The target was Coat protein F from Bacilli.

Target sequence: MQQQQQPNAPYGAHEIIGMHEALSTKSANVEMFSFLSQQAQDMQLRNLLQQQAHMIEQHYVQGVQIMQGSANANNQLAYQPTMHVQPKLGLRNPSHPAPNMNAQSLSDRTICTVALNLHKFGATAWTSFALECVNPQFRAYLMAGANMCDRMAYDIFSFMNQKGDYQVPTLQQNTTQTMIQSYQLPQQPTMQQPHIQ

Starting nanobody, numbered sequentially along the chain: QVQLQESGGGLVQAGDSLRLSCTTSGSLTNFYNVGWFRQAPGEEREFGASITWSGSTKYADSVKGRFTISRDNAKNTVYLQMNSLKAEDTAVYYCAALYGANPDNEGDVAYWGQGTQVTVSS

Predicted structure:
């Protein structure tokens, strides 16, 4: 009687489903960012969205290669920020336009809001999926994706901030300082000196 | 900051072949498209050829069948093999890198090379 050993399942269910959901979403995001870039009127924004679409596509391909066992998969891909200006704090006469149910095109403001929200979703969702992974390569891949989303979100925010579309409110200075100064460092060990009474 | 450096230009006779190279200072795969535009004296710059990071190619009608674009990711270099050269191919050839999918849209070019002269004599 021949002893039959069943094929091992090389992956857990949670990590395969997580990778599937991440890749399916990245595929849609490539198309969305490419589409948004074509509607952007500001050329800097257009270039930024095109760069982010291509970054997402590269990461998508890496994910497929990792799942299909490609020996040449590069999971060290990282987003290089392109906004080189320091964002401003404080309100500068903010204005929030009412929504337009009859919009026939997207404004650059709306494009940025959609792009920013997609990156915020990715930053949290990929982290959550990574925490379900047994496979360390899947885990590292998803965490890298979350980090890319964080960096891409910051570039979108920085662009919006420069245009006045995303202004950062602040607390009063004394409130902020009170909150900051309320924390104490643990006391470090001190060298005990002999006491002579 | 990405830098593109062209090489391989020069003077050749009609019917000859020439190979241009474009080397990027960073990873070639950072761009969705890399390709070539050319500008003849007194003319507007026009699209020549492009290749995507996955290997798909596009050619202007005027060069299709005579020019072949290829890439070597290990060397971060894109090549333009130009065969059966004609006097009308005389131009400054510019390497162009794009993040976007429309390589013939000059407005979407993110980085330009300095250009290399190709002169085809009769």
């Amino acid at each position: 009687m021949q002893q039959q050993q069943q094929p091992n399942a090389p992956y857990g269910a949670h990590e395969i489903i997580g990778m599937h959901e991440a890749l399916s979403t990245k595929s849609a995001n490539v198309e969305m960012f490419s589409f948004l870039s074509q509607q952007a009127q500001d050329m800097q924004l257009r270039n930024l969205l095109q760069q982010q679409a291509h970054m997402i596509e590269q990461h998508y391909v890496q994910g497929v290669q990792i799942m299909q066992g490609s020996a040449n998969a590069n999971n060290q891909l990282a987003y290089q920020p392109t906004m080189h200006v320091q964002p401003k704090l404080g309100l500068r006469n903010p204005s929030h336009p009412a929504p337009n149910m009859n919009a026939q095109s997207l404004s650059d403001r709306t494009i940025c809001t959609v792009a920013l929200n997609l990156h915020k979703f990715g930053a949290t969702a990929w982290t959550s999926f990574a925490l379900e992974c047994v496979n360390p390569q899947f885990r590292a891949y998803l965490m890298a994706g979350a980090n890319m989303c964080d960096r891409m979100a910051y570039d979108i925010f920085s662009f919006m901030n420069q245009k006045g579309d995303y202004q950062v409110p602040t607390l009063q200075q004394n409130t902020t300082q009170t909150m900051i100064q309320s924390y104490q460092l643990p006391q470090q060990p001190t060298m005990q000196q002999p006491h002579i009474q | 900051q990405v830098q593109l450096q062209e090489s391989g230009g020069g003077l050749v006779q009609a019917g000859d072949s020439l190979r241009l190279s474009c080397t990027t200072s960073g990873s070639l795969t950072n761009f969705y498209n890399v390709g070539w535009f050319r500008q003849a004296p007194g003319e507007e710059r026009e699209f020549g050829a492009s290749i995507t990071w996955s290997g798909s190619t596009k050619y202007a009608d005027s060069v299709k069948g005579r020019f072949t674009i290829s890439r070597d990711n290990a060397k971060n270099t894109v090549y333009l093999q130009m065969n059966s050269l004609k006097a009308e191919d005389t131009a400054v050839y510019y390497c162009a890198a794009l993040y976007g999918a429309n390589p013939d849209n000059e407005g979407d070019v993110a980085y330009w090379g300095q250009g290399t002269q190709v002169t085809v004599s009769s």

Binding was never measured; every structure and outcome here is a computed prediction.

## Round 1: Y32→W + Y99→H

The starting design was the first template. Its Y32, in CDR1, packed against target H54 and E57, and its Y99, in CDR3, against target Q50 and Q51. With both edits installed, the binder was predicted to be far inferior. No reliable pose emerged. The bulkier tryptophan or the smaller histidine may have fitted poorly, but their effects could not be separated.

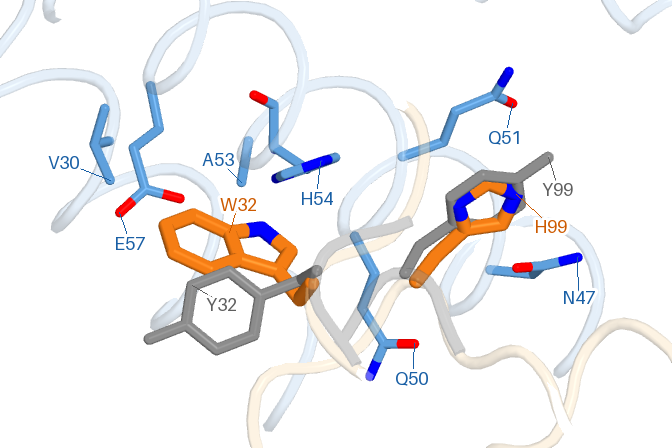
Y32→W + Y99→H overlaid on the template pose near target Q50, Q51, H54 and E57, with old side chains gray, new ones orange and target residues blue. The close-ups each come from a single predicted structure, whose polar contacts are dashed; the text follows the consensus of the predictions, so the two can differ.

## Round 2: D108→Y

Binder D108, in CDR3, formed a salt bridge with target R46 and a hydrogen bond to Q50. Built from the template, the variant was computed to be much the weaker binder. It could not be placed confidently, probably because a large neutral ring cannot replace a carboxylate paired with arginine.

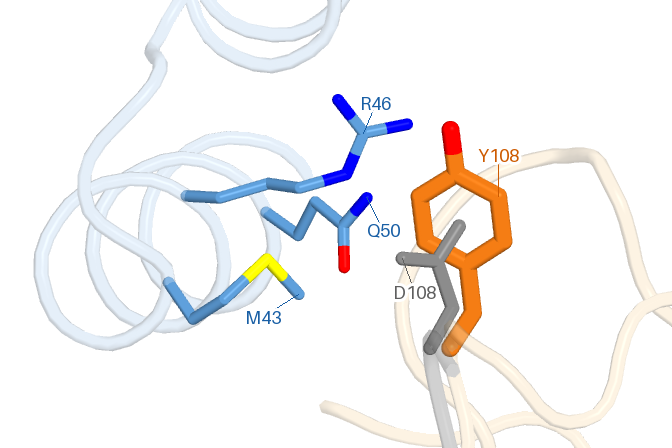
D108→Y overlaid on the template pose near target M43, R46 and Q50.

## Round 3: G107→R + D108→H

Binder G107 only grazed target M43, while its neighbor D108 held R46 and Q50. The variant's modelled binding fell far short of the template's, and its pose was uncertain. Losing the acid could have sufficed, so the arginine's effect remained unknown.

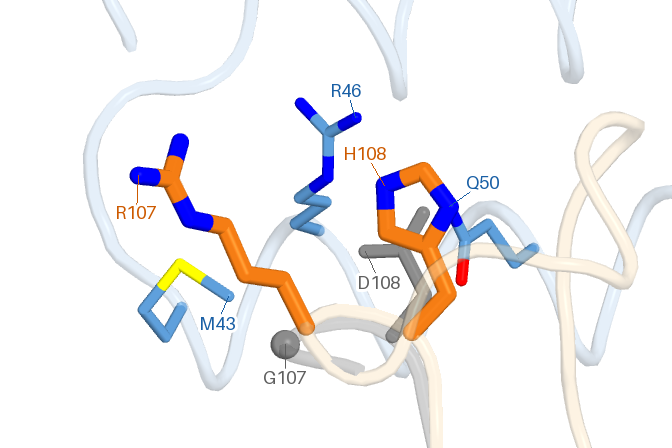
G107→R + D108→H overlaid on the template pose near target M43, R46 and Q50.

## Round 4: Y32→L

Binder Y32 lay against target H54 and E57. With leucine installed, the binder was expected to be greatly inferior. No dependable pose was found, suggesting that hydrophobicity alone could not substitute for tyrosine's flat ring and polar tip.

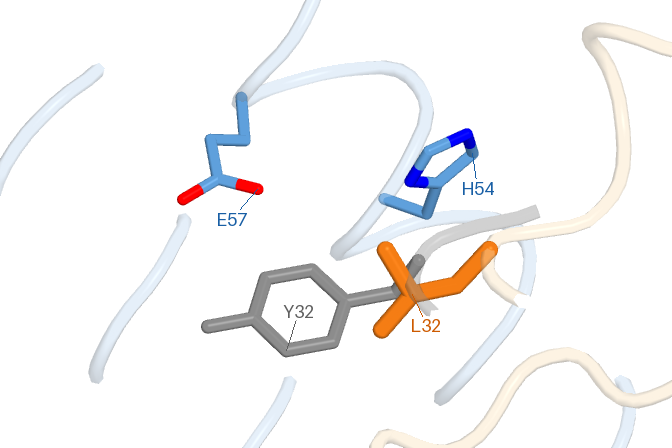
Y32→L with target H54 and E57.

## Round 5: T29→S + G107→W

Binder T29, in CDR1, made backbone hydrogen bonds with target H54 and Q58, and G107 skimmed M43. Against the template, this variant was predicted to be much the weaker binder, with no settled pose. Serine retains the backbone groups, which made the bulky tryptophan a plausible cause, though neither edit was tested alone.

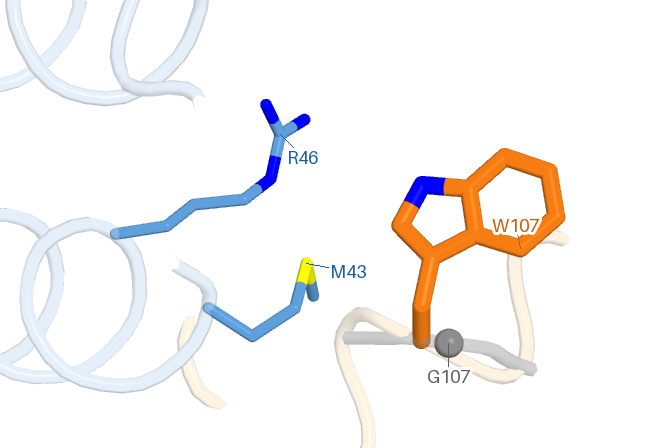
G107→W overlaid on the template pose near target M43 and R46.

## Round 6: N30→D + S54→R

Binder N30, in CDR1, lightly touched target H54, and binder S54, in CDR2, had no consistent contact. The variant's computed binding outperformed the template's, and it became the new template. D30 still only brushed H54, while R54 just reached target V61. Charge complementarity may have helped, since this region carries target H54 and the acidic E57, but such faint contacts did not explain the gain or assign it to either edit.

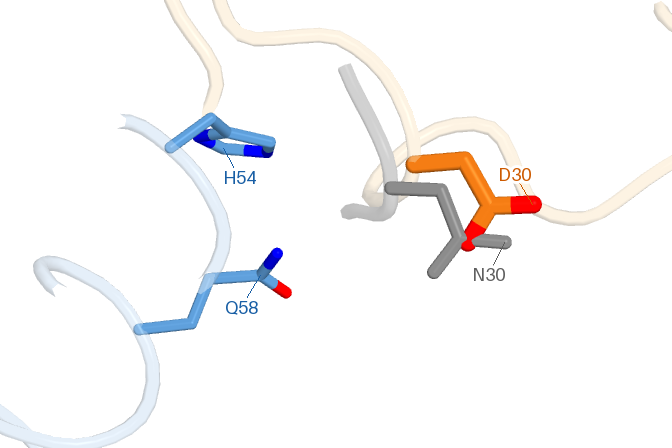
N30→D with target H54 and Q58.

## Round 7: Y99→N + D108→Y

Binder Y99 packed against target Q50 and Q51, and D108 bonded to R46 and Q50. With these edits installed, the binder was modelled as far inferior and lacked a reliable pose. D108→Y had already been damaging alone, so little could be inferred about the asparagine.

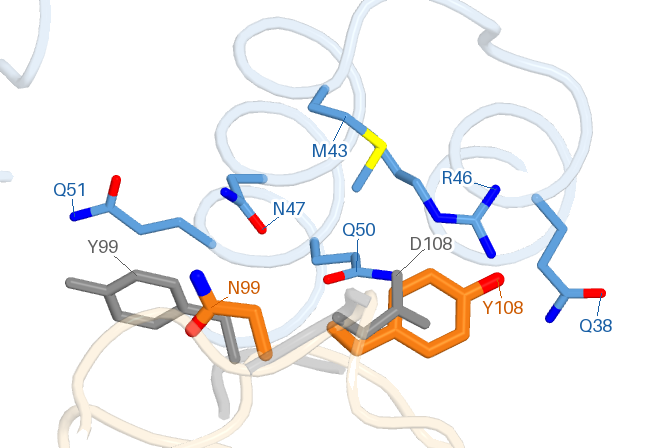
Y99→N + D108→Y overlaid on the template pose near target R46, N47, Q50 and Q51.

## Round 8: E106→V

Binder E106, in CDR3, had no lasting contact with the target. The variant was predicted to be neither appreciably stronger nor weaker than the template, which was kept. Valine also made no steady contact, which probably explained why exchanging a charge for a hydrophobic group mattered so little.

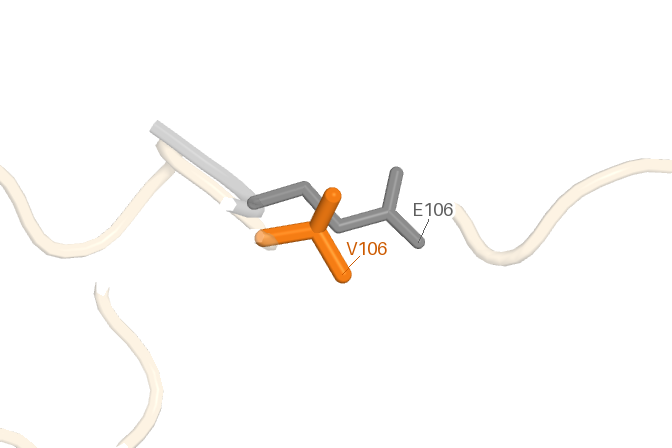
E106→V, with no target residue near enough to draw.

## Round 9: F31→A + D108→E

Binder F31, in CDR1, grazed target H54, while D108 paired with R46 and Q50. The variant's predicted binding badly underperformed the template's, and no confident placement emerged. Glutamate kept the charge but may have reached too far; alternatively, removing the phenyl ring may have unsettled CDR1.

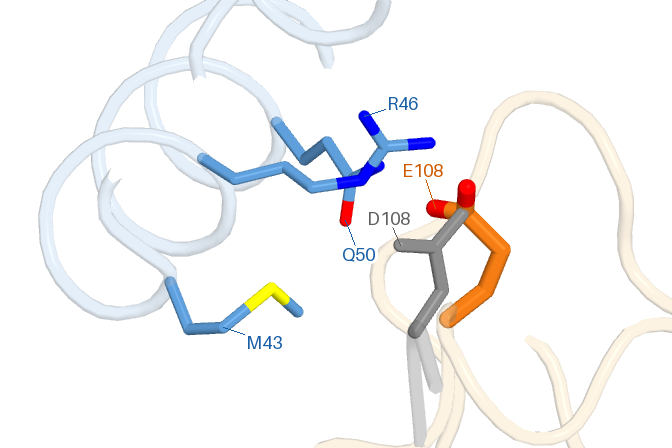
D108→E overlaid on the template pose near target M43, R46 and Q50.

## Round 10: G107→K

Binder G107 made only marginal contact with target M43. With lysine installed, the binder was predicted to be superior, and it became the template. K107 sat near target R46, a like-charge pairing that would ordinarily repel, so the contacts did not explain the gain. Replacing glycine might have steadied the loop carrying D108.

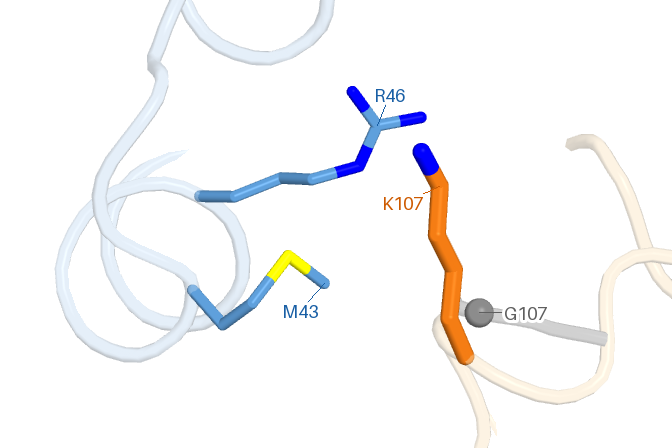
G107→K with target M43 and R46.

## Round 11: Y32→H + D108→Y

Binder Y32 rested on target H54 and E57, and D108 engaged R46 and Q50. Built from the new template, the variant was computed to be much the weaker binder, without a trustworthy pose. The lost salt bridge again offered a sufficient reason, leaving the histidine's contribution unresolved.

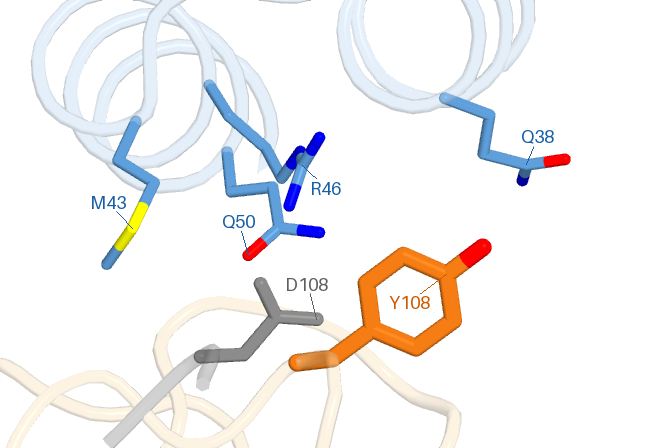
D108→Y with target Q38, M43, R46 and Q50.

## Round 12: Y32→T

Binder Y32 spanned target H54 and E57. The variant's modelled binding fell well below the template's. T32 packed against H54 and hydrogen-bonded to it, but no longer reached E57. Elsewhere, binder T29 gained a backbone hydrogen bond to target Q58, while binder Y99 lost the contact with target N47 that it had in this template. The extra hydrogen bonds apparently could not repay the loss of the ring's broad packing.

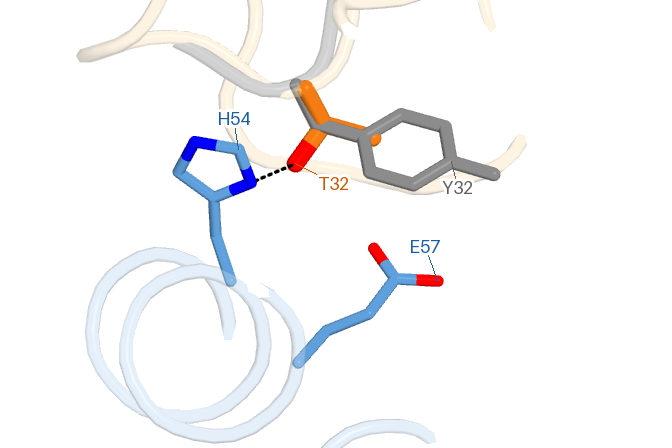
Y32→T with target H54 and E57.

## Round 13: Y99→A

Binder Y99 covered target N47, Q50 and Q51. With alanine installed, the binder was expected to be far inferior, and its position became uncertain. A methyl group presumably left bare the amide side chains against which the ring had lain.

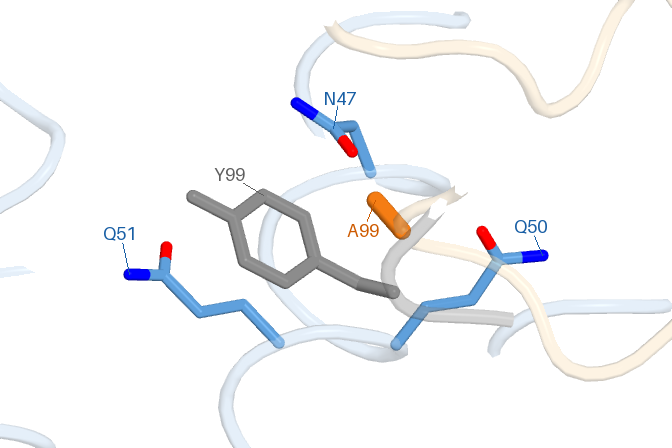
Y99→A overlaid on the template pose near target N47, Q50 and Q51.

## Round 14: D108→L

Binder D108 supplied the salt bridge to target R46 and the hydrogen bond to Q50. Relative to the template, the variant was predicted to be much the weaker binder. L108 packed against target M43 instead, and binder Y99 lost its contact with N47. Leucine branches like aspartate, so the loss pointed to a need for the polar, charged group.

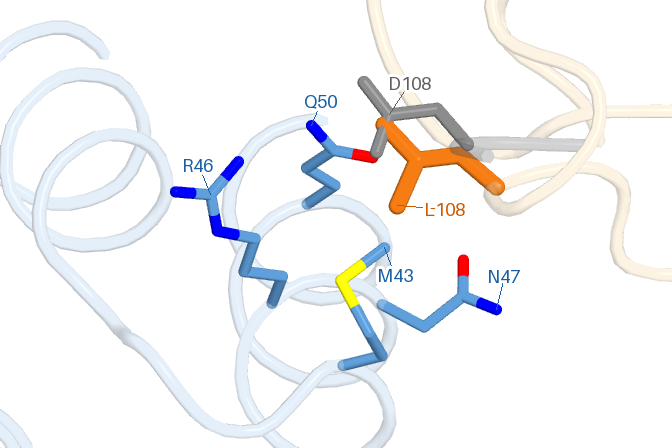
D108→L with target M43, R46, N47 and Q50.

## Round 15: F31→Y + Y99→F

Binder F31 brushed target H54, and Y99 lay across N47, Q50 and Q51. The variant's computed binding greatly underperformed the template's, with no dependable pose. One ring had gained a hydroxyl and the other had lost one; either change, or both, could have been responsible.

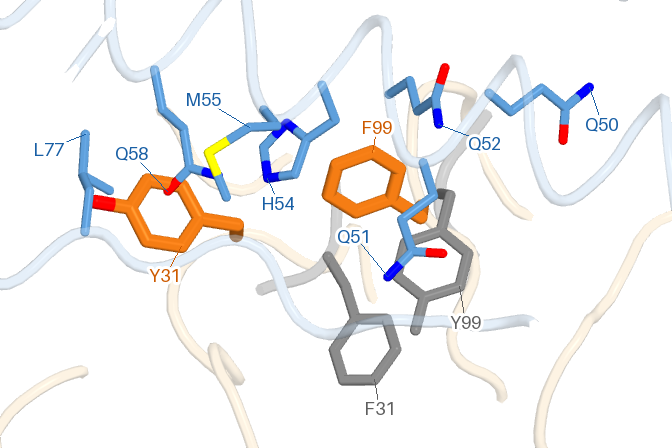
F31→Y + Y99→F overlaid on the template pose near target Q50, Q51, H54 and Q58.

## Round 16: W53→F

Binder W53, in CDR2, packed against target H54, E57, Q58 and V61 and hydrogen-bonded to E57. With phenylalanine installed, the binder was predicted to be far inferior. F53 retained only the H54 contact, although binder R54 gained a salt bridge with target E57. That evidently did not compensate for losing the larger indole and its hydrogen-bond donor.

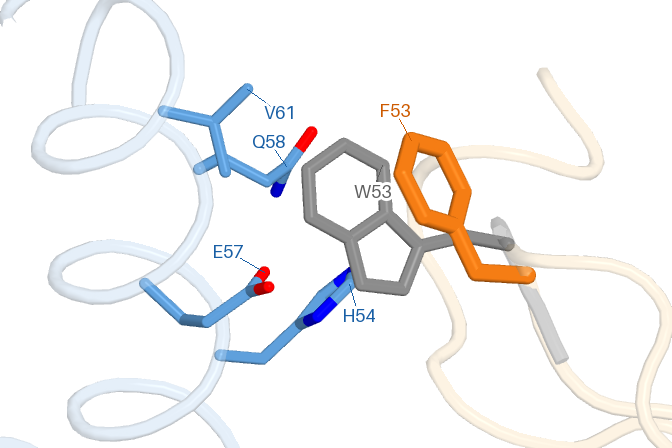
W53→F with target H54, E57, Q58 and V61.

## What the target favored

The best design came from round 10 and carried N30→D + S54→R + G107→K. It was predicted to bind far better than the starting design, with a confidently modelled interface.

Final sequence: QVQLQESGGGLVQAGDSLRLSCTTSGSLTDFYNVGWFRQAPGEEREFGASITWRGSTKYADSVKGRFTISRDNAKNTVYLQMNSLKAEDTAVYYCAALYGANPDNEKDVAYWGQGTQVTVSS

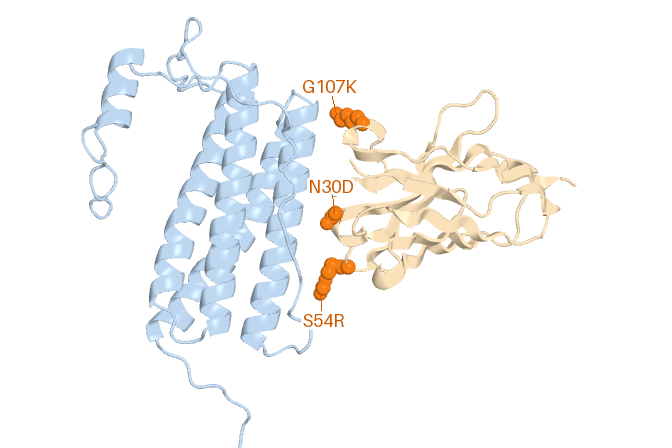
The final complex, with the target pale blue, the binder pale orange and side chains that differ from the start as orange spheres.

The predictions favored a binder that covered the target's largely polar helical surface, from M43 to Q65, with aromatic rings and one well-placed acid. Four binder positions carried the interface: tyrosine at 32 against target H54 and E57, tryptophan at 53 spanning H54 to V61 and bonding to E57, tyrosine at 99 over N47, Q50 and Q51, and aspartate at 108 paired with R46 and Q50. Binder T29 added a backbone hydrogen bond to target H54.

The predicted gains came at the margins, from D30 and R54 together and from K107, for reasons the contacts left unclear, while position 106 tolerated valine. The predictions argued against shrinking the three rings or replacing the acid at 108 with a neutral side chain, even when the variant picked up new contacts in exchange.